Engineer: The target is the ECF subfamily RNA polymerase sigma-24 subunit from bacteria.

Target sequence: MRFFKHSANTPEQFLLQLWQHNQGAISRTLLASEADPAARQDLKQDIFLALHQSAARIQAAEMPRAYLFRIVHNVTVDHIARASRQQWRSLEEEDQQHFVQDCPSTDVDEQQQSQQLMHAVRRLSPANRQVILLAMEDLDAPEIAEILQINQGTVRVRLNRAKTELLELMQNGR

Starting minibinder sequence: MSSEELSLDAFIEVGRGGEASGNPEQRERYLRYIDRLIEILESLPEQSDKVRRALRYLRTKKRKVEAR

Computed backbone of the complex, before any changes:
């Protein structure tokens, strides 16, 4: 608990503690950004490498947790941008194939409701997805502003825009 | 084989298995995450049938976790 501000830890020890504390949020970002488990593991490795290369800067930062999330989201956004030209076709095929294969039994309606919400989250624009994911975590507005590199007064406007897109995507999921 | 479909259950619970064992605060963090998601859905400009069903699911999930 006292570890984030001590300079006695090596940068790598500090990063490991920070990673462990935020592991759930990092995992949720990965799940929202990449559906393929093997690609998700590759993205996780890319994130860890980027964090490790910045460990001293993270330790020295005024807001180390915000700096960590900035790297996590930057690597994730870059991944989505590189994949977008191929991913556009793959996403359409996955949705169609999944509905054809399974759903014979008891919890189908709950499973479909759950999947529709998370499909909407994955279909958000990368910028709006990032804002929604950060809003789901226990981050305050100054932290979100630092992560997104925007003015604190802009955070609410961005979040409202992201919520509007989320609603539209949920309504259009037939 | 196709990619595993992302479900709300998998999304919400992903952090439970990845964090170090035996942590009494995991349950509270999990409940706070559900509450944050409920807040987001409650704040949407419209409460469509799909939003209402998602909220009912989340509230039921929260009650089940609280009962343990």
């Amino acid at each position: 608990m006292r570890f984030f501000k001590h300079s006695a830890n090596t940068p790598e020890q500090f990063l490991l503690q920070l990673w462990q504390h935020n592991q759930g949020a990092i995992s949720r970002t990965l799940l929202a950004s990449e559906a393929d488990p093997a690609a998700r593991q590759d993205l996780k490795q890319d994130i860890f490498l980027a964090l490790h290369q910045s460990a001293a800067r993270i330790q020295a930062a005024e807001m180390p947790r915000a700096y960590l999330f900035r790297i996590v989201h930057n690597v994730t956004v870059d991944h989505i941008a590189r994949a977008s030209r191929q991913q556009w076709r793959s996403l359409e095929e996955e949705d169609q194939q999944h509905f054809v294969q399974d759903c014979p039994s008891t919890d189908v309606d709950e499973q479909q409701q759950s999947q529709q919400l998370m499909h909407a989250v994955r279909r958000l624009s990368p910028a709006n997805r990032q804002v929604i994911l950060l809003a789901m975590e226990d981050l305050d507005a100054p932290e979100i502003a630092e992560i997104l590199q925007i003015n604190q007064g802009t955070v609410r406007v961005r979040l409202n825009r992201a919520k509007t897109e989320l609603l539209e995507l949920m309504q259009n999921g037939r | 084989m196709s990619s595993e479909e992302l479900s709300l259950d998998a999304f919400i619970e992903v952090g439970r298995g990845g964090e170090a064992s035996g942590n009494p605060e995991q349950r509270e963090r999990y409940l706070r995450y559900i509450d944050r998601l409920i807040e987001i859905l409650e704040s949407l400009p419209e409460q469509s049938d799909k939003v209402r069903r998602a909220l009912r699911y989340l509230r039921t999930k929260k009650r089940k976790v609280e009962a343990r």

Analyst: All structures and effects on binding here are computed predictions, and none has been tested by experiment.

Engineer: The first round makes the binder replacement Y30L. Is it better, worse or the same as the starting design, our reference?

Analyst: Far better, by prediction, so it becomes the reference. Position 30, in helix 2, makes no steady target contact as tyrosine or leucine. Elsewhere, the binder's E4 gains a backbone hydrogen bond to target R122, while its F11 and R29 lose contact with target L133 and H21, respectively. These shifts don't explain so large a gain; leucine may suit the binder's own fold better.

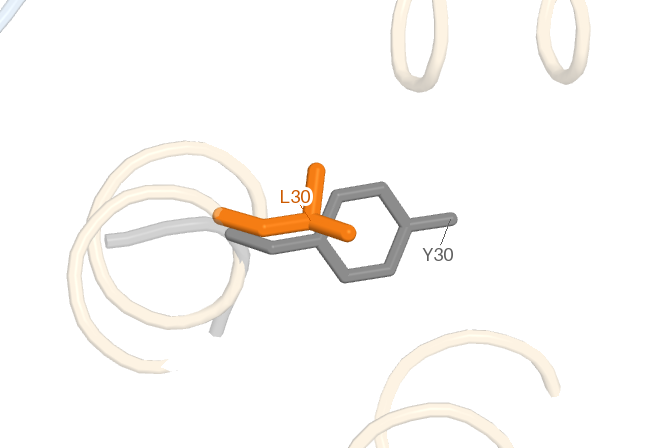
Y30L is shown with the old side chain gray and the new one orange, with no target residue (blue in other close-ups) near enough to draw. Each close-up shows one of several predicted models, with close polar atoms joined by dashes; the text counts only contacts that most of the models share.

Engineer: Is the I12F+E46S version a better binder than the reference?

Analyst: No, it's predicted to be far poorer. In the reference, I12 in helix 1 makes a backbone hydrogen bond to target R28, and loop residue E46 rests against target L167 and hydrogen-bonds to Q171. The variant can't be reliably placed on the target, so its contacts are unknown, and neither replacement can be blamed alone.

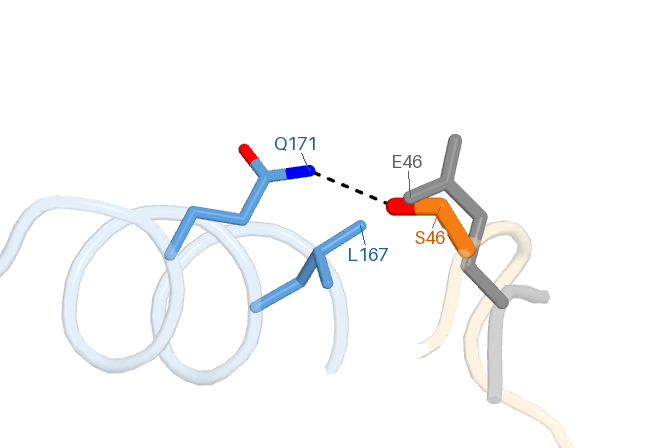
E46S is shown with target L167 and Q171.

Engineer: Following S7A, how does the binder compare with the reference?

Analyst: It's expected to bind far worse. S7, in the loop before helix 1, only grazes target S114, Q115 and M118, yet with alanine no dependable binding arrangement emerges. Such light contacts hardly account for that. Serine often caps the start of a helix, so its hydroxyl may support the binder's shape.

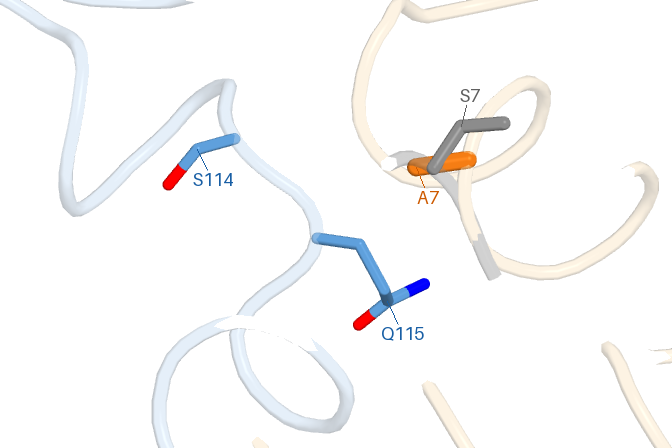
S7A is shown beside target S114 and Q115.

Engineer: Does R32F+E46K show enhanced affinity over the reference?

Analyst: No, predicted affinity is greatly diminished. R32 in helix 2 forms a salt bridge with target D138, whereas phenylalanine only brushes M136, E137 and D138. Lysine at binder position 46 still touches target L167 but loses the hydrogen bond to Q171. Either loss could matter, and new hydrogen bonds from the binder's Y33 to target R28 and E137 apparently don't compensate.

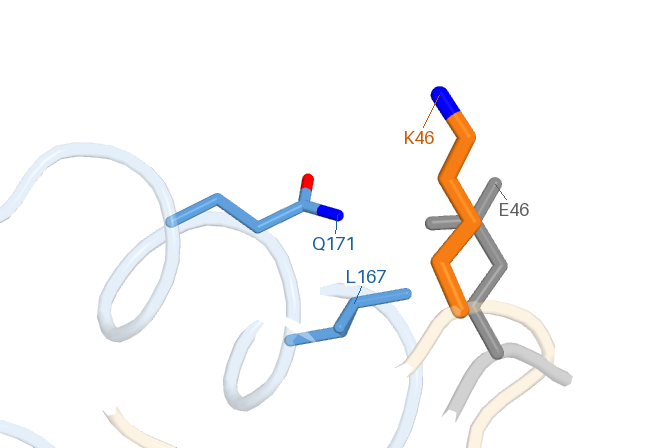
E46K is shown with target L167 and Q171.

Engineer: Does K50P compromise recognition of the target?

Analyst: No, modelled recognition improves, and K50P joins Y30L in the reference. K50 in helix 3 lies against target Q116 and hydrogen-bonds to the backbone of M170 and G173. Proline trades those contacts for nonpolar packing against M170. The binder's S48 also meets target Q171, and its R53 hydrogen-bonds to target Q116, though its E4 loses the bond to target R122. The rigid ring may steady the start of the helix while suiting the methionine opposite.

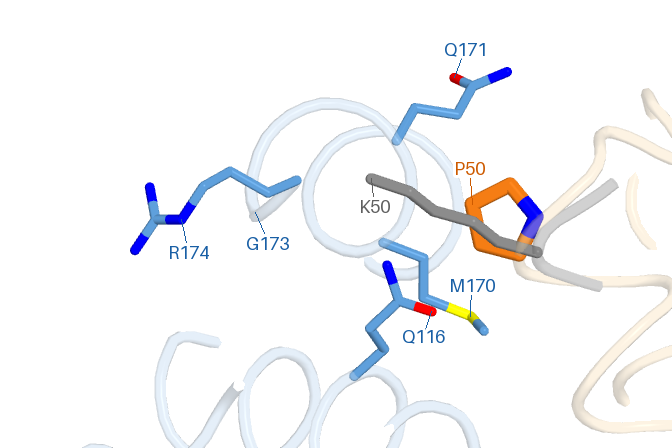
K50P is shown with target Q116, M170, Q171, G173 and R174.

Engineer: Is I40K a gain or a loss for binding?

Analyst: Seemingly a large loss, going by the prediction. I40 in helix 2 nestles against target A135 and M136, while the lysine variant has no trustworthy placement. The likely problem is burying a charge against a nonpolar patch.

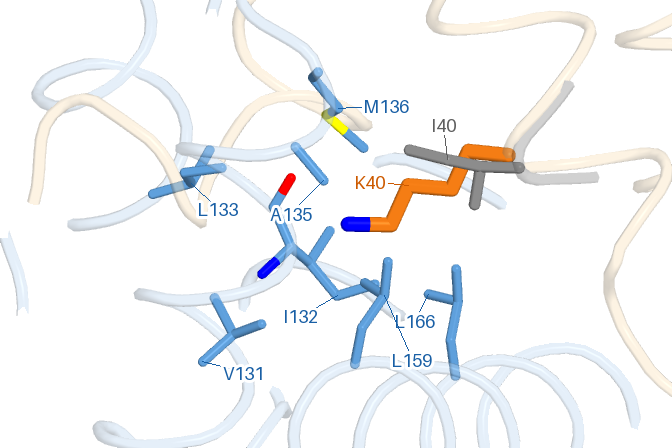
I40K is laid onto the earlier design's pose, among target residues including I132, A135, M136 and L166.

Engineer: Is A54V better, worse or the same as the reference?

Analyst: About the same in predicted binding, so it isn't kept. A54 in helix 3 skims target Q113 and M170. The larger valine reaches target L117, but the binder's L41 loses contact with that residue, so one hydrophobic contact may simply replace another.

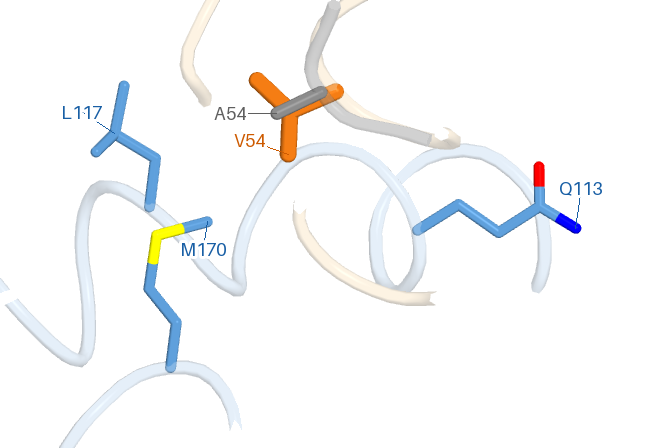
A54V is shown with target Q113, L117 and M170.

Engineer: Does Y33F+S43T make a better binder than the reference?

Analyst: Yes, it's predicted to be the better binder, and both helix 2 replacements carry forward. Without the hydroxyl, the ring at position 33 still lies against target R28 and M136 but no longer meets E137. Threonine keeps serine's hydrogen bond to target K163. The binder's E4 regains its bond to target R122, and its R36 and P50 pick up target E137 and Q116, respectively, while its L44 leaves target L167. Slightly more nonpolar side chains may suit this face, but this round can't separate their contributions.

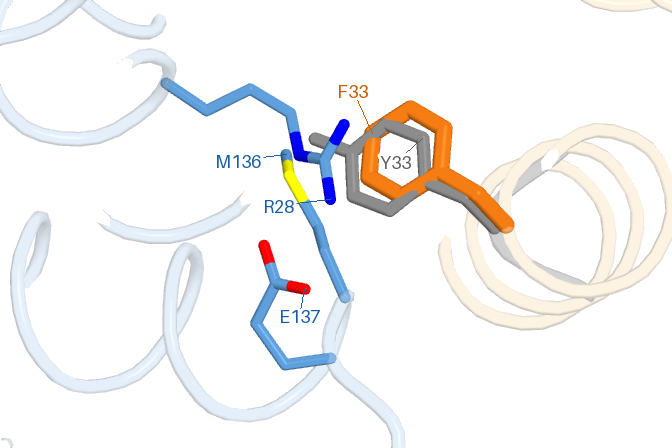
Y33F is shown with target R28, M136 and E137.

Engineer: Following I40V, how does binding compare with this new reference?

Analyst: It's computed to be comparable, and isoleucine stays. Valine, one carbon smaller, keeps contact with target A135 but loses M136. Taken with I40K, this suggests that nonpolar character matters more here than exact size.

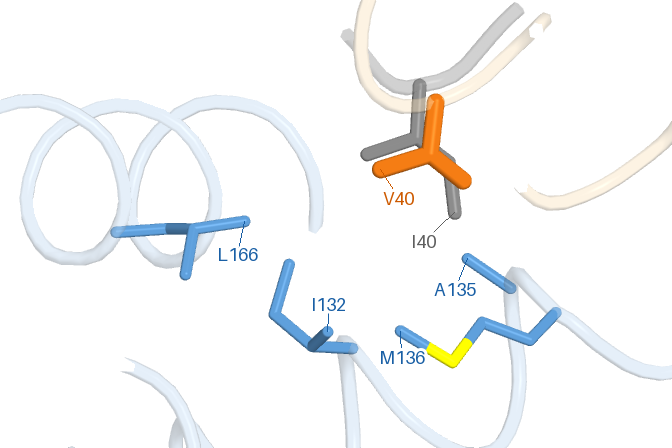
I40V is shown with target I132, A135, M136 and L166.

Engineer: Does F11M enhance affinity over the reference?

Analyst: No, expected affinity is diminished. F11 in helix 1 sits among target R28, M118, L133 and M136. Methionine keeps R28 and M118 and adds L31, but loses L133 and M136. The binder's P50 and R53 also let go of target Q116. A slender, flexible chain probably spans this site less well than a broad ring.

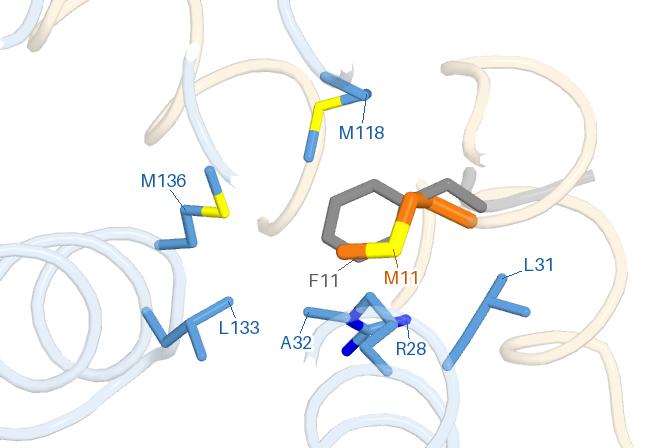
F11M is shown among target R28, L31, A32, M118, L133 and M136.

Engineer: Does R36F compromise recognition?

Analyst: Yes, predicted recognition is badly compromised. R36 in helix 2 runs along target M136, E137 and D138, hydrogen-bonding to the E137 backbone and forming a salt bridge with D138. Phenylalanine can make neither bond and instead meets target I132, A135, M136 and K163. The binder shifts, and its L6 loses target L31 and M118. The ring may favor the nonpolar patch at the expense of the fit elsewhere.

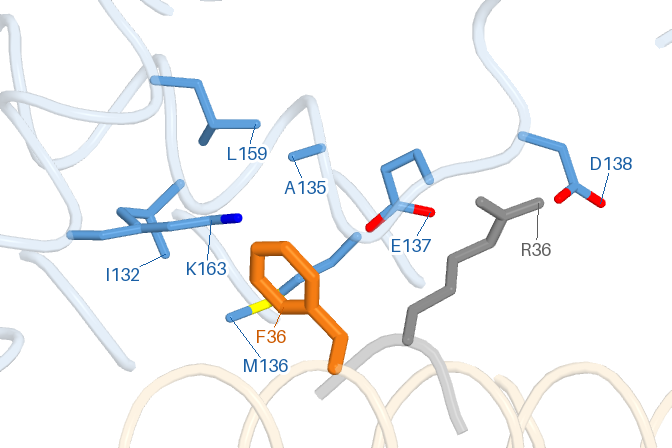
R36F is shown with target residues including I132, A135, M136, E137, D138 and K163.

Engineer: In your view, is E4W+F11D a gain or a loss?

Analyst: A large predicted loss. Tryptophan at loop position 4 has no lasting target contact, and the backbone bond to target R122 is gone. Aspartate at binder position 11 touches only target L31, giving up the ring's contacts. The binder moves, and its L6 leaves target L31, M118 and R122. A charge in a largely hydrophobic site is a plausible cause, but E4W may contribute.

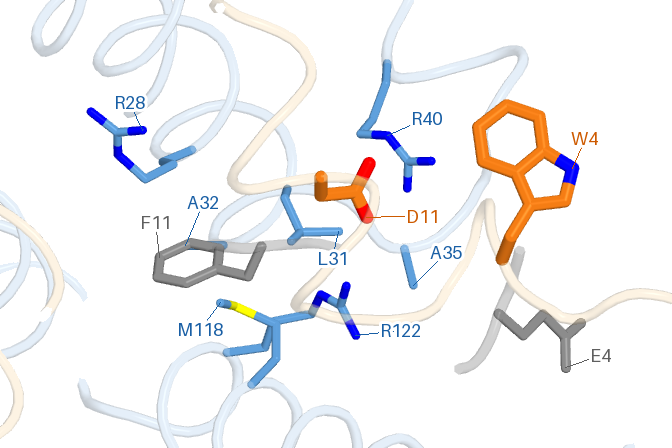
E4W+F11D is shown with target residues including R28, L31, M118 and R122.

Engineer: Is S3D better, worse or the same for binding?

Analyst: About the same, by prediction, so the reference stands. S3, in the binder's opening loop, hydrogen-bonds to the backbone of target A35 and touches P37. Aspartate holds no steady contact, which suggests that those interactions add little.

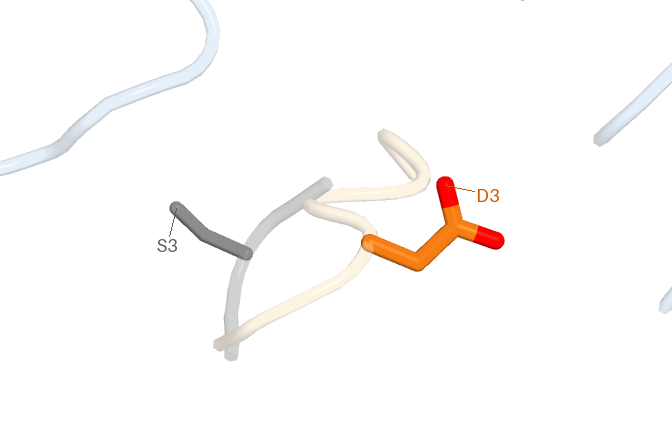
S3D is shown with the old binder laid onto the new pose and no target residue near enough to draw.

Engineer: Is the R36K+E46D version a better binder than the reference?

Analyst: No, they're predicted to be on par, and neither replacement is kept. Lysine retains contact with target M136 but loses the bonds to E137 and D138. The shorter aspartate only just reaches target L167 and Q171, without the hydrogen bond. Those bonds therefore look dispensable, at least in this pairing, which preserves both charges. The R36F result may owe more to the ring than to the missing salt bridge.

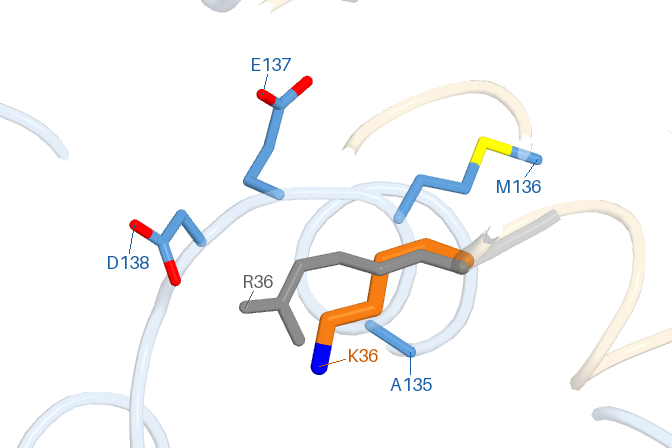
R36K is shown with target A135, M136, E137 and D138.

Engineer: Following S3A, how does the binder compare with the reference?

Analyst: It's expected to bind comparably, so serine stays. Alanine, like aspartate, gives up the contacts with target A35 and P37, again suggesting that this position contributes little.

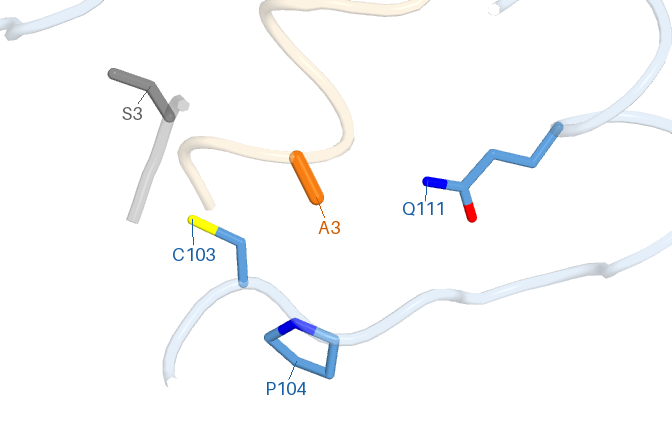
S3A is shown with the old binder laid onto the new pose, alongside target C103, P104 and Q111.

Engineer: Which design is best overall?

Analyst: The one carrying Y30L+Y33F+S43T+K50P, which is predicted to bind far better than the start.

Its sequence: MSSEELSLDAFIEVGRGGEASGNPEQRERLLRFIDRLIEILETLPEQSDPVRRALRYLRTKKRKVEAR

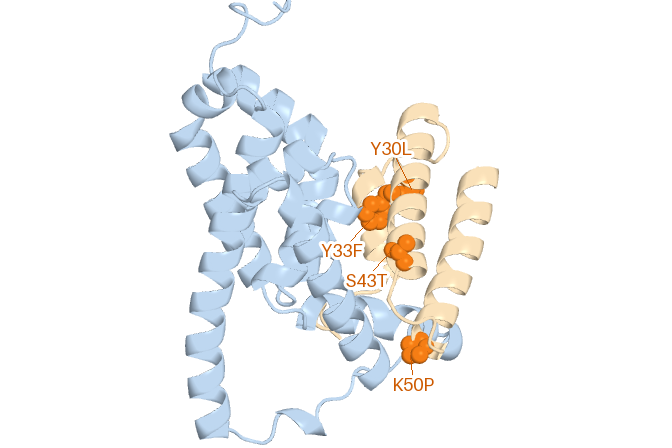
The whole final complex is shown with the target pale blue, the binder pale orange and the side chains of Y30L+Y33F+S43T+K50P as orange spheres.

Engineer: What does this target want from a binder?

Analyst: The predictions favor a hydrophobic face, with binder L6, L8, F11, V14, F33, L37, I40 and L41 covering the target around R28, L31, L117, M118, L133, A135 and M136. Binder position 11 does best with phenylalanine, and 40 takes a branched nonpolar chain, either isoleucine or valine. Alongside, they favor proline at 50 against target M170, phenylalanine at 33 paired with threonine at 43, and a long, positively charged chain at 36 near target E137 and D138. Leucine at 30 and serine at 7 are strongly favored despite little or no contact, perhaps for the fold's sake.

They argue against lysine at 40, phenylalanine at 36, methionine at 11 and alanine at 7. Keeping an acid at 46 looks prudent, though that position only ever changes alongside another. The replacements at 3 and 54 make little predicted difference.